Mutations in a minibinder designed against RimM

The target was the 16S rRNA processing protein RimM from Thermoanaerobacteraceae.

Target sequence: MVRLVEKIVVTRPVVIKVKLTPRYREILLARLGHALELAERELKRVEAELGQLQGKSQAEALEHLRREKVAARDRLRQQYESVKNLPLGTELVQGRTESLVEVGVGDEASRLGPVEIVIEEGKIVAVREQGL

Starting binder, 71 residues: SIRFDSPDEAMDYGIDLLVLAIQDPESLSDEEFEFLRLFFQFLYYYDDADDDDSRDEAEEAFEELYEEFFR

Co-folded model of the target and the binder:
Amino acid sequence: MVRLVEKIVVTRPVVIKVKLTPRYREILLARLGHALELAERELKRVEAELGQLQGKSQAEALEHLRREKVAARDRLRQQYESVKNLPLGTELVQGRTESLVEVGVGDEASRLGPVEIVIEEGKIVAVREQGL
Amino acid sequence: SIRFDSPDEAMDYGIDLLVLAIQDPESLSDEEFEFLRLFFQFLYYYDDADDDDSRDEAEEAFEELYEEFFR
Repeated sequence: MVRLVEKIVVTRPVVIKVKLTPRYREILLARLGHALELAERELKRVEAELGQLQGKSQAEALEHLRREKVAARDRLRQQYESVKNLPLGTELVQGRTESLVEVGVGDEASRLGPVEIVIEEGKIVAVREQGL
Repeated sequence: SIRFDSPDEAMDYGIDLLVLAIQDPESLSDEEFEFLRLFFQFLYYYDDADDDDSRDEAEEAFEELYEEFFR
């Protein structure tokens, strides 16, 4: 005789998402704007130094530095524009975890499917089951 | 592993991961997601702070957390 197990505890996937809010975007833009301002000032300083060294042997090393500062400034500009254009309310995957669930004969198969938890400014605002 | 010379570099990396998570979330590793979790935790405390001293404390705490994470 085979003895049947009445119920078993298994894990189910949980996806944790964070909602992008206007407040978070403003924090990010403020920091990126400041970083961009600093990068632009540093680039201007290097360019002025290059103008003083025109035709000298050390200008080659300073030209490499200028290219690095241009690339850094351009990356910050791209980041700033990317954050500025982010769709507010976008749900970003923050992480993955598992929860425990008890299942037995007769239970809906959806109990084995994943769950999404949505966080907005430190509060859980949604708990969603995927219809899998 | 990623190393940062300052909190500003860690912040910049967090912003890069945030943008990437929106554009291509399947490209992020488990470690990148854990960093992003710490980054959102930082944003929560930074936004909740009442004054500049409390904001500075949030930045310092983020620096300590990322160092522990990426040791």

All structures were predicted, and every binding outcome was computed from their interfaces rather than measured.

Round 1. L36A shortened Leu36, in the binder's second helix, which only grazed target Val93. Under this mutation, predicted affinity fell sharply, and the variant could not be placed reliably on the target. So light a contact did not explain the loss, although the leucine may have supported the binder's own fold. The starting sequence remained the working design.

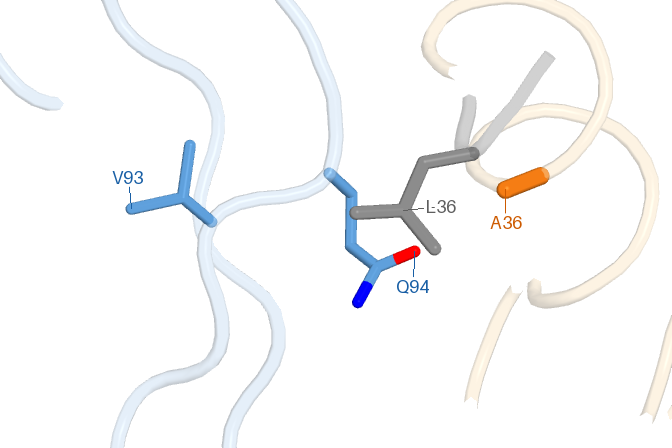
L36A beside target Val93 and Gln94, with the old side chain in gray, the new one in orange and target residues in blue. In every panel, a dashed line is a polar contact in that particular model; only those that persist from model to model count as bonds in the text.

Round 2. D8I/Y44F replaced Asp8 in the first helix, which formed a salt bridge with target Arg31, and Tyr44 in the second, which lay against target Glu121 and Gly122. The pair seemed to hurt predicted binding and was dropped. No dependable binding mode emerged. Losing either the aspartate's charge or the tyrosine's hydroxyl could have been responsible.

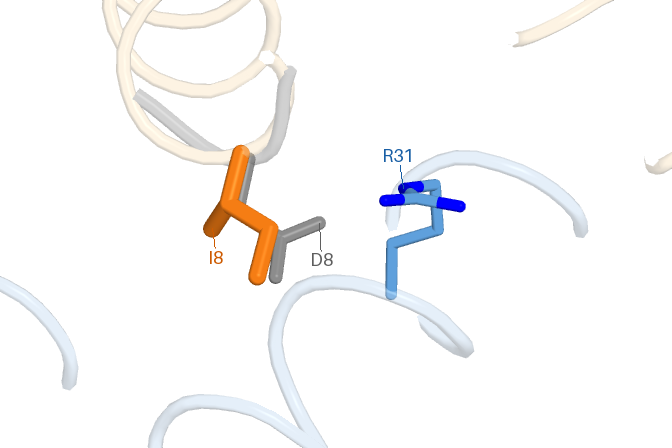
D8I near target Arg31, with the variant laid onto the earlier design's pose.

Round 3. D12T changed Asp12, a first-helix residue that formed a salt bridge with target Arg75. Checked in silico, it looked like a large improvement and entered the working design. Thr12 rested against target Gln79 and made a backbone-mediated hydrogen bond with it. Binder Ile15 gained target Val83, while binder Val19 and Ile22 eased away from target Ser82 and Leu86, respectively. A neutral, partly nonpolar side chain may have seated the helix better than a carboxylate, which is costly to strip of water.

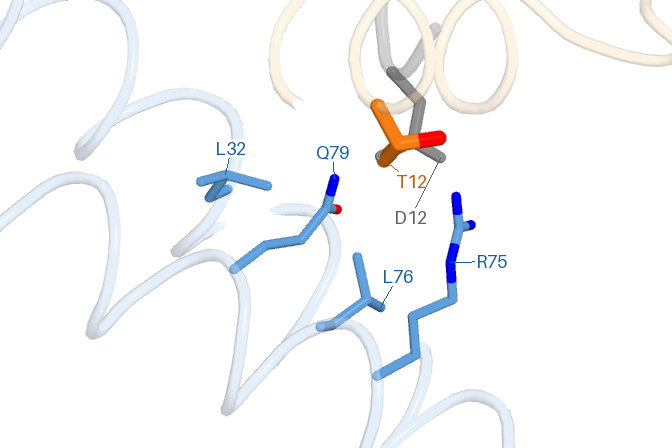
D12T among target Leu32, Arg75, Leu76 and Gln79.

Round 4. V19R replaced Val19 in the first helix, which now only brushed target Ser82 and Leu86. Against the working design, it was predicted to lose heavily on binding and was discarded. The model gave no trustworthy complex. A long, charged side chain probably suited this partly hydrophobic surface poorly.

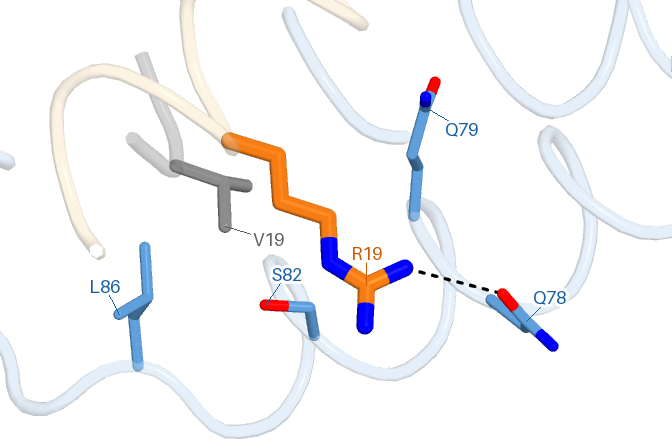
V19R near target Gln78, Gln79, Ser82 and Leu86.

Round 5. I15A/L18F altered neighboring turns of the first helix. Ile15 sat against target Leu28, Leu32 and Val83, while Leu18 lightly touched target Leu20, Leu28, Leu86 and Leu92. As a result of these mutations, predicted affinity decreased greatly, and neither was kept. The variant's placement was uncertain. Alanine may have left a cavity in this hydrophobic patch, or phenylalanine may have crowded it.

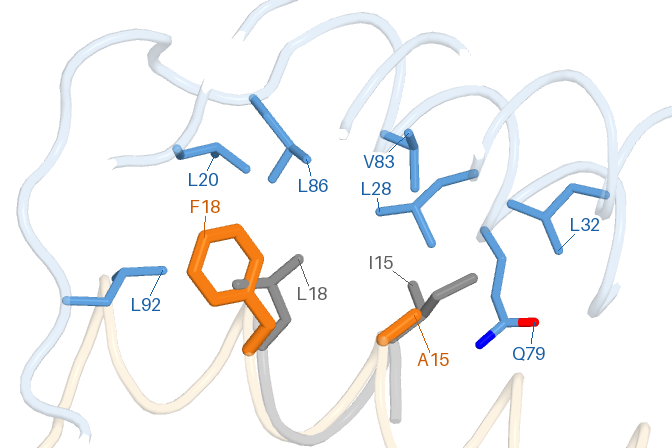
L18F and I15A among target Leu20, Leu28, Leu32, Gln79, Val83, Leu86 and Leu92, with the variant laid onto the earlier design's pose.

Round 6. M11Q/F33W replaced Met11 in the first helix, which leaned on target Arg31, and Phe33 in the second, which contacted target Val93. With these changes, the binder was expected to bind less strongly, and the working design stood. The variant adopted a different pose, with Gln11 against target Leu38 and Trp33 stretched along the target strand from Val93 to Arg96. The larger ring's reach apparently did not make up for the rearrangement, which could not be traced to either mutation.

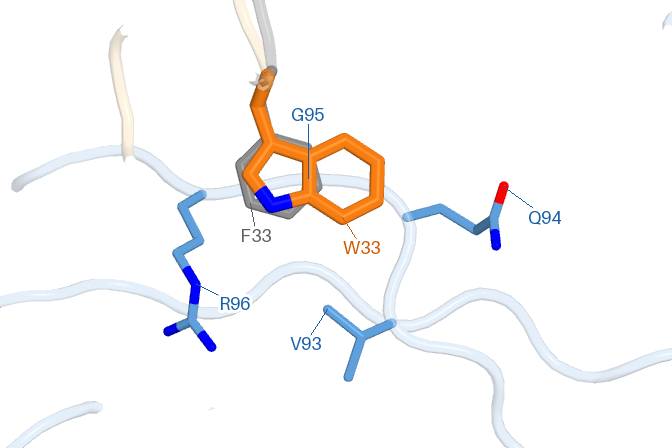
F33W beside target Val93, Gln94, Gly95 and Arg96, with the old binder laid onto the new pose.

Round 7. I22P substituted Ile22, late in the first helix, which contacted target Pro87 and Leu92. Under this mutation, modelled affinity dropped steeply, and it was set aside. Pro22 made no lasting contact. Binder Asp30 and Phe33 gained target Arg96, but binder Ile15, Leu43 and Tyr44 lost target Val83, Ile27 and Glu121, respectively. Proline lacks a backbone amide hydrogen, so it probably distorted the helix besides removing a hydrophobic contact.

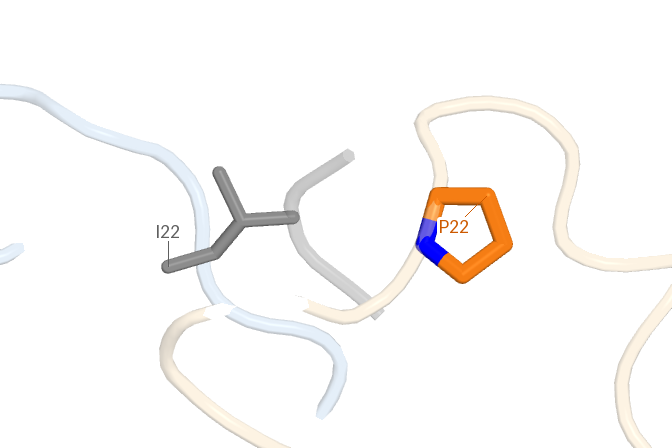
I22P with the old binder laid onto the new pose and no target residue close enough to be drawn.

Round 8. M11Q was tested alone, again replacing the methionine that lay along target Arg31. It seemed to hurt predicted binding severely and was not adopted. No reliable pose was found. In this background, glutamine apparently could not stand in for methionine's nonpolar contact. The milder loss in round 6 suggested that F33W had partly compensated.

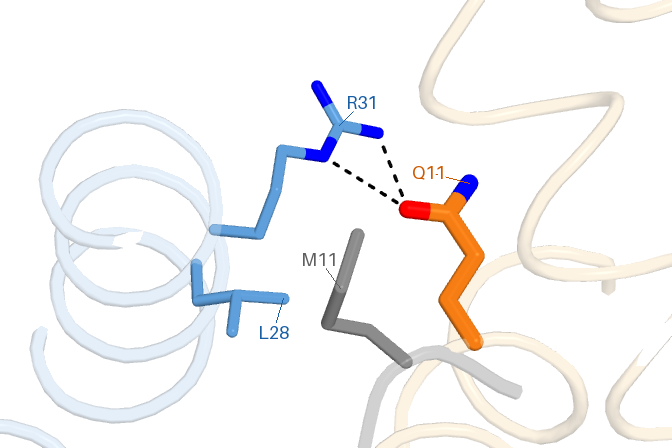
M11Q near target Leu28 and Arg31.

Round 9. D47A changed Asp47 in the second helix, which formed a salt bridge with target Arg23 and touched target Ile27, but also lay near the like charge of target Glu121. Evaluated computationally, it looked like an upgrade and joined D12T in the working design. Ala47 nestled against target Arg23 and Tyr24, with a backbone hydrogen bond to Arg23. Relief of the repulsion and the close fit of a small nonpolar group probably outweighed the lost salt bridge.

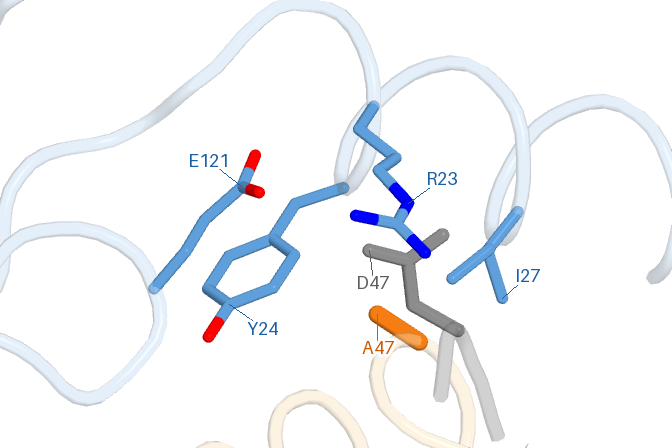
D47A among target Arg23, Tyr24, Ile27 and Glu121.

Round 10. M11Q/V19L combined two first-helix changes, at Met11, which rested on target Arg31, and Val19, which skimmed target Ser82 and Leu86. Against the working design, the pair was predicted to win on binding, and both were carried forward. Gln11 formed a hydrogen bond with target Arg31, and Leu19 reached target Gln79, Ser82, Val83 and Leu86. Binder Thr12 shifted its packing from target Gln79 to Leu76, while binder Ala21 and Ile22 gained target Leu92 and Leu86, respectively. Leucine plausibly filled space that valine had left open, without arginine's charge. However, V19L was never tested alone, and D47A had been added since round 8, so the credit could not be assigned.

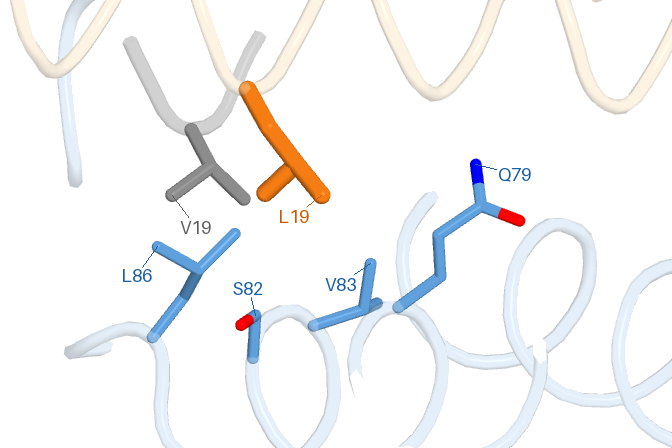
V19L against target Gln79, Ser82, Val83 and Leu86.

Round 11. E59L replaced Glu59 in the third helix, another salt-bridge partner of target Arg31. As a result, computed affinity decreased, and glutamate was retained. Leu59 still touched the arginine but could not pair with its charge, the likely cause of the decline. Binder Asp16 gained a salt bridge with target Arg75, whereas binder Ala21, Ile22 and Phe40 lost target Leu92, Thr90 and Tyr24, respectively.

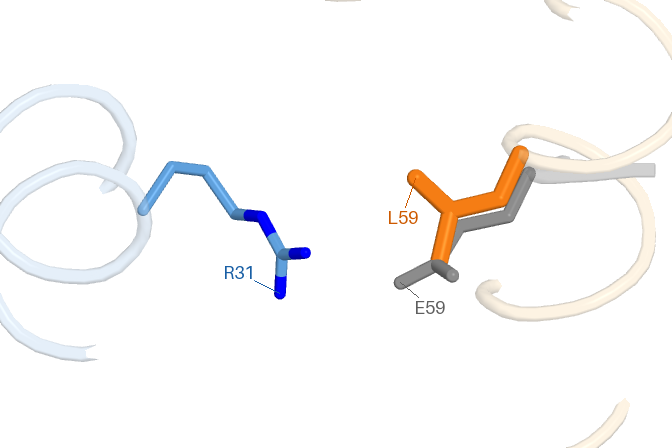
E59L beside target Arg31.

Round 12. F33H exchanged the second-helix ring of Phe33, which by now lay along target Val93, Gln94 and Gly95. So modified, the binder was expected to bind about as strongly, and the working design kept phenylalanine. His33 preserved those contacts and added a hydrogen bond to the backbone of target Gln94, while binder Asp16 paired with target Arg75. The polar gains may have just offset the loss of a more hydrophobic ring.

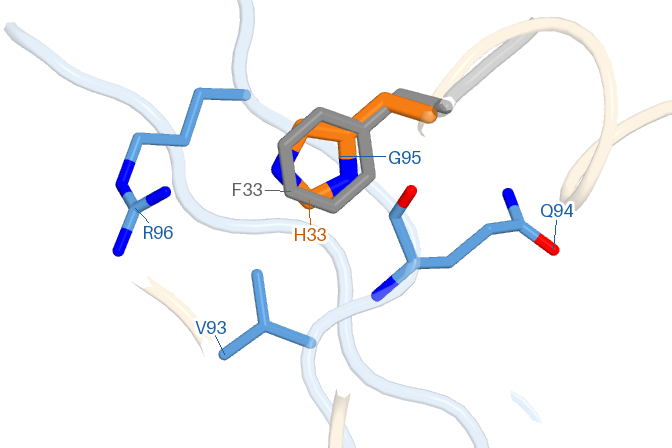
F33H beside target Val93, Gln94, Gly95 and Arg96.

Round 13. A47S added a hydroxyl to Ala47, which touched target Tyr24 and made a backbone hydrogen bond with target Arg23. Under this mutation, predicted affinity went down, and alanine stayed. Ser47 contacted both residues, but the hydrogen bond was gone, as was the contact between binder Ala21 and target Leu92. The hydroxyl may have lacked a partner, and serine also favors helices less than alanine does.

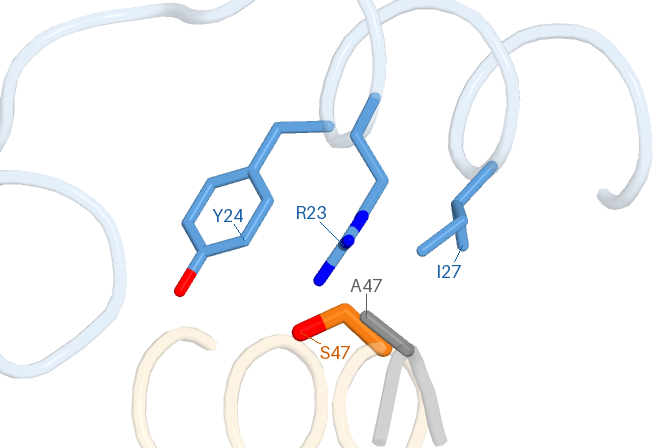
A47S near target Arg23, Tyr24 and Ile27.

Round 14. F39Y/L43I altered two second-helix residues: Phe39, which contacted target Leu28, and Leu43, which contacted target Tyr24 and Leu28. The pair seemed to damage predicted binding badly and was rejected. The complex could not be modelled with confidence. Although both changes were conservative, a buried hydroxyl or a branch next to the backbone could each have disturbed close hydrophobic packing.

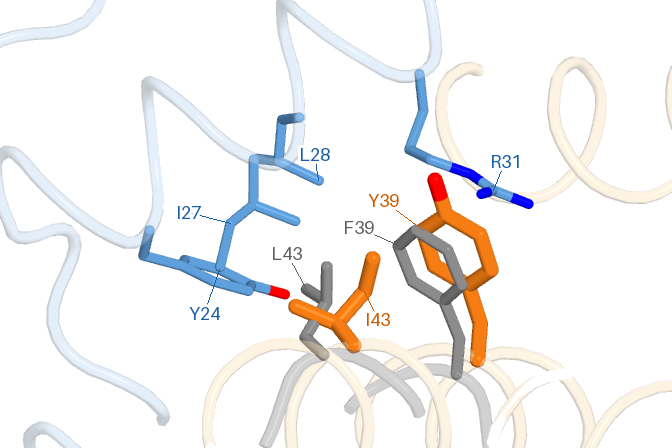
L43I and F39Y near target Tyr24, Ile27, Leu28 and Arg31.

Round 15. F39V replaced the same phenylalanine, which lay against target Leu28, with a smaller hydrophobic residue. Checked in silico, it looked like a major downgrade and was not kept. No convincing pose was obtained. Valine was probably too short to fill the ring's space, whether against the target or within the binder.

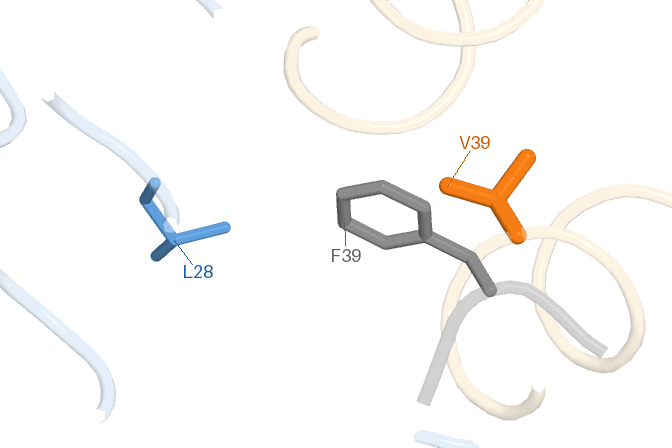
F39V beside target Leu28.

Round 16. Q11E/A47Q changed Gln11, which was hydrogen-bonded to target Arg31, and Ala47, which sat by target Arg23 and Tyr24. Against the working design, the pair was predicted to lose by a wide margin and was discarded. Glu11 formed a salt bridge with target Arg31, but binder Asp8 lost its own, along with a hydrogen bond to target His34. Gln47 kept the backbone hydrogen bond and extended to target Ile27, while binder Ala21 lost target Leu92. Competition among acids for the arginine, or a larger polar residue at position 47, could have caused the loss.

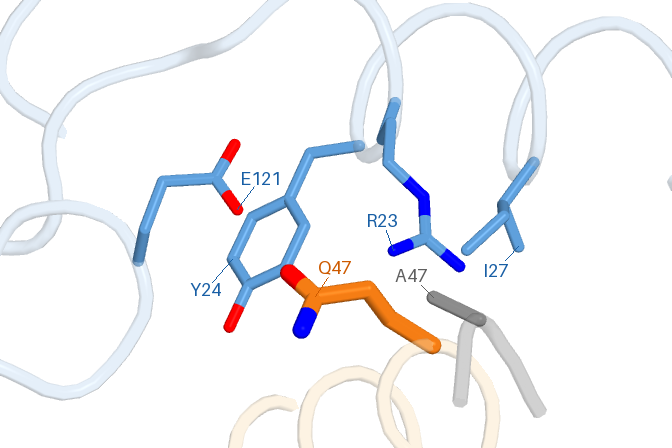
A47Q among target Arg23, Tyr24, Ile27 and Glu121.

The best design overall was that of round 10, M11Q/D12T/V19L/D47A. Its interface was modelled confidently, and it was predicted to bind far better than the starting binder.

Final sequence: SIRFDSPDEAQTYGIDLLLLAIQDPESLSDEEFEFLRLFFQFLYYYADADDDDSRDEAEEAFEELYEEFFR

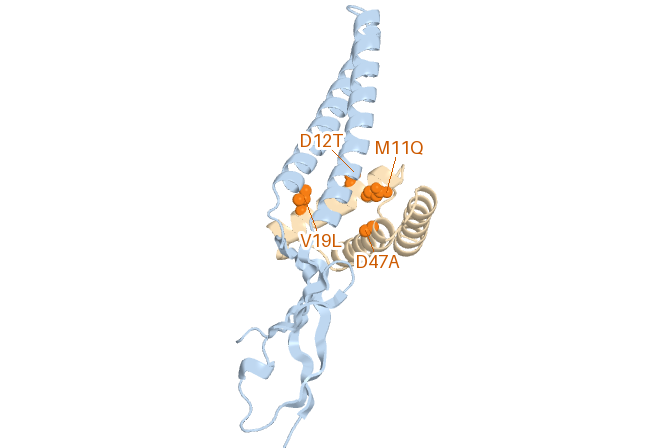
The final complex, with the target in pale blue, the binder in pale orange and side chains that differ from the start as orange spheres.

The predictions favored a hydrophobic center. Binder Ile15, Leu18, Leu19 and Ile22 covered target Leu28, Leu32, Val83, Leu86 and Leu92, while binder Phe39, Phe40 and Leu43 together covered target Val18, Tyr24, Leu28 and Leu92. Leu36 also mattered despite its modest contact. At binder position 33, phenylalanine and histidine served about equally along the target strand.

Around this center, the predictions favored acidic Asp8 and Glu59 on the binder facing target Arg31, with neutral Gln11 acceptable in the company of Leu19 and Ala47. Salt bridges were not always worth keeping: threonine was preferred to aspartate at binder position 12, and alanine to aspartate or serine at position 47, near target Glu121. The changes to avoid, by these predictions, were arginine at binder position 19, proline at 22, small side chains at 36 or 39, and loss of the charge at 59. Paired mutations also argued, less directly, against reshaping positions 15, 18 and 43 or adding another acid beside target Arg31.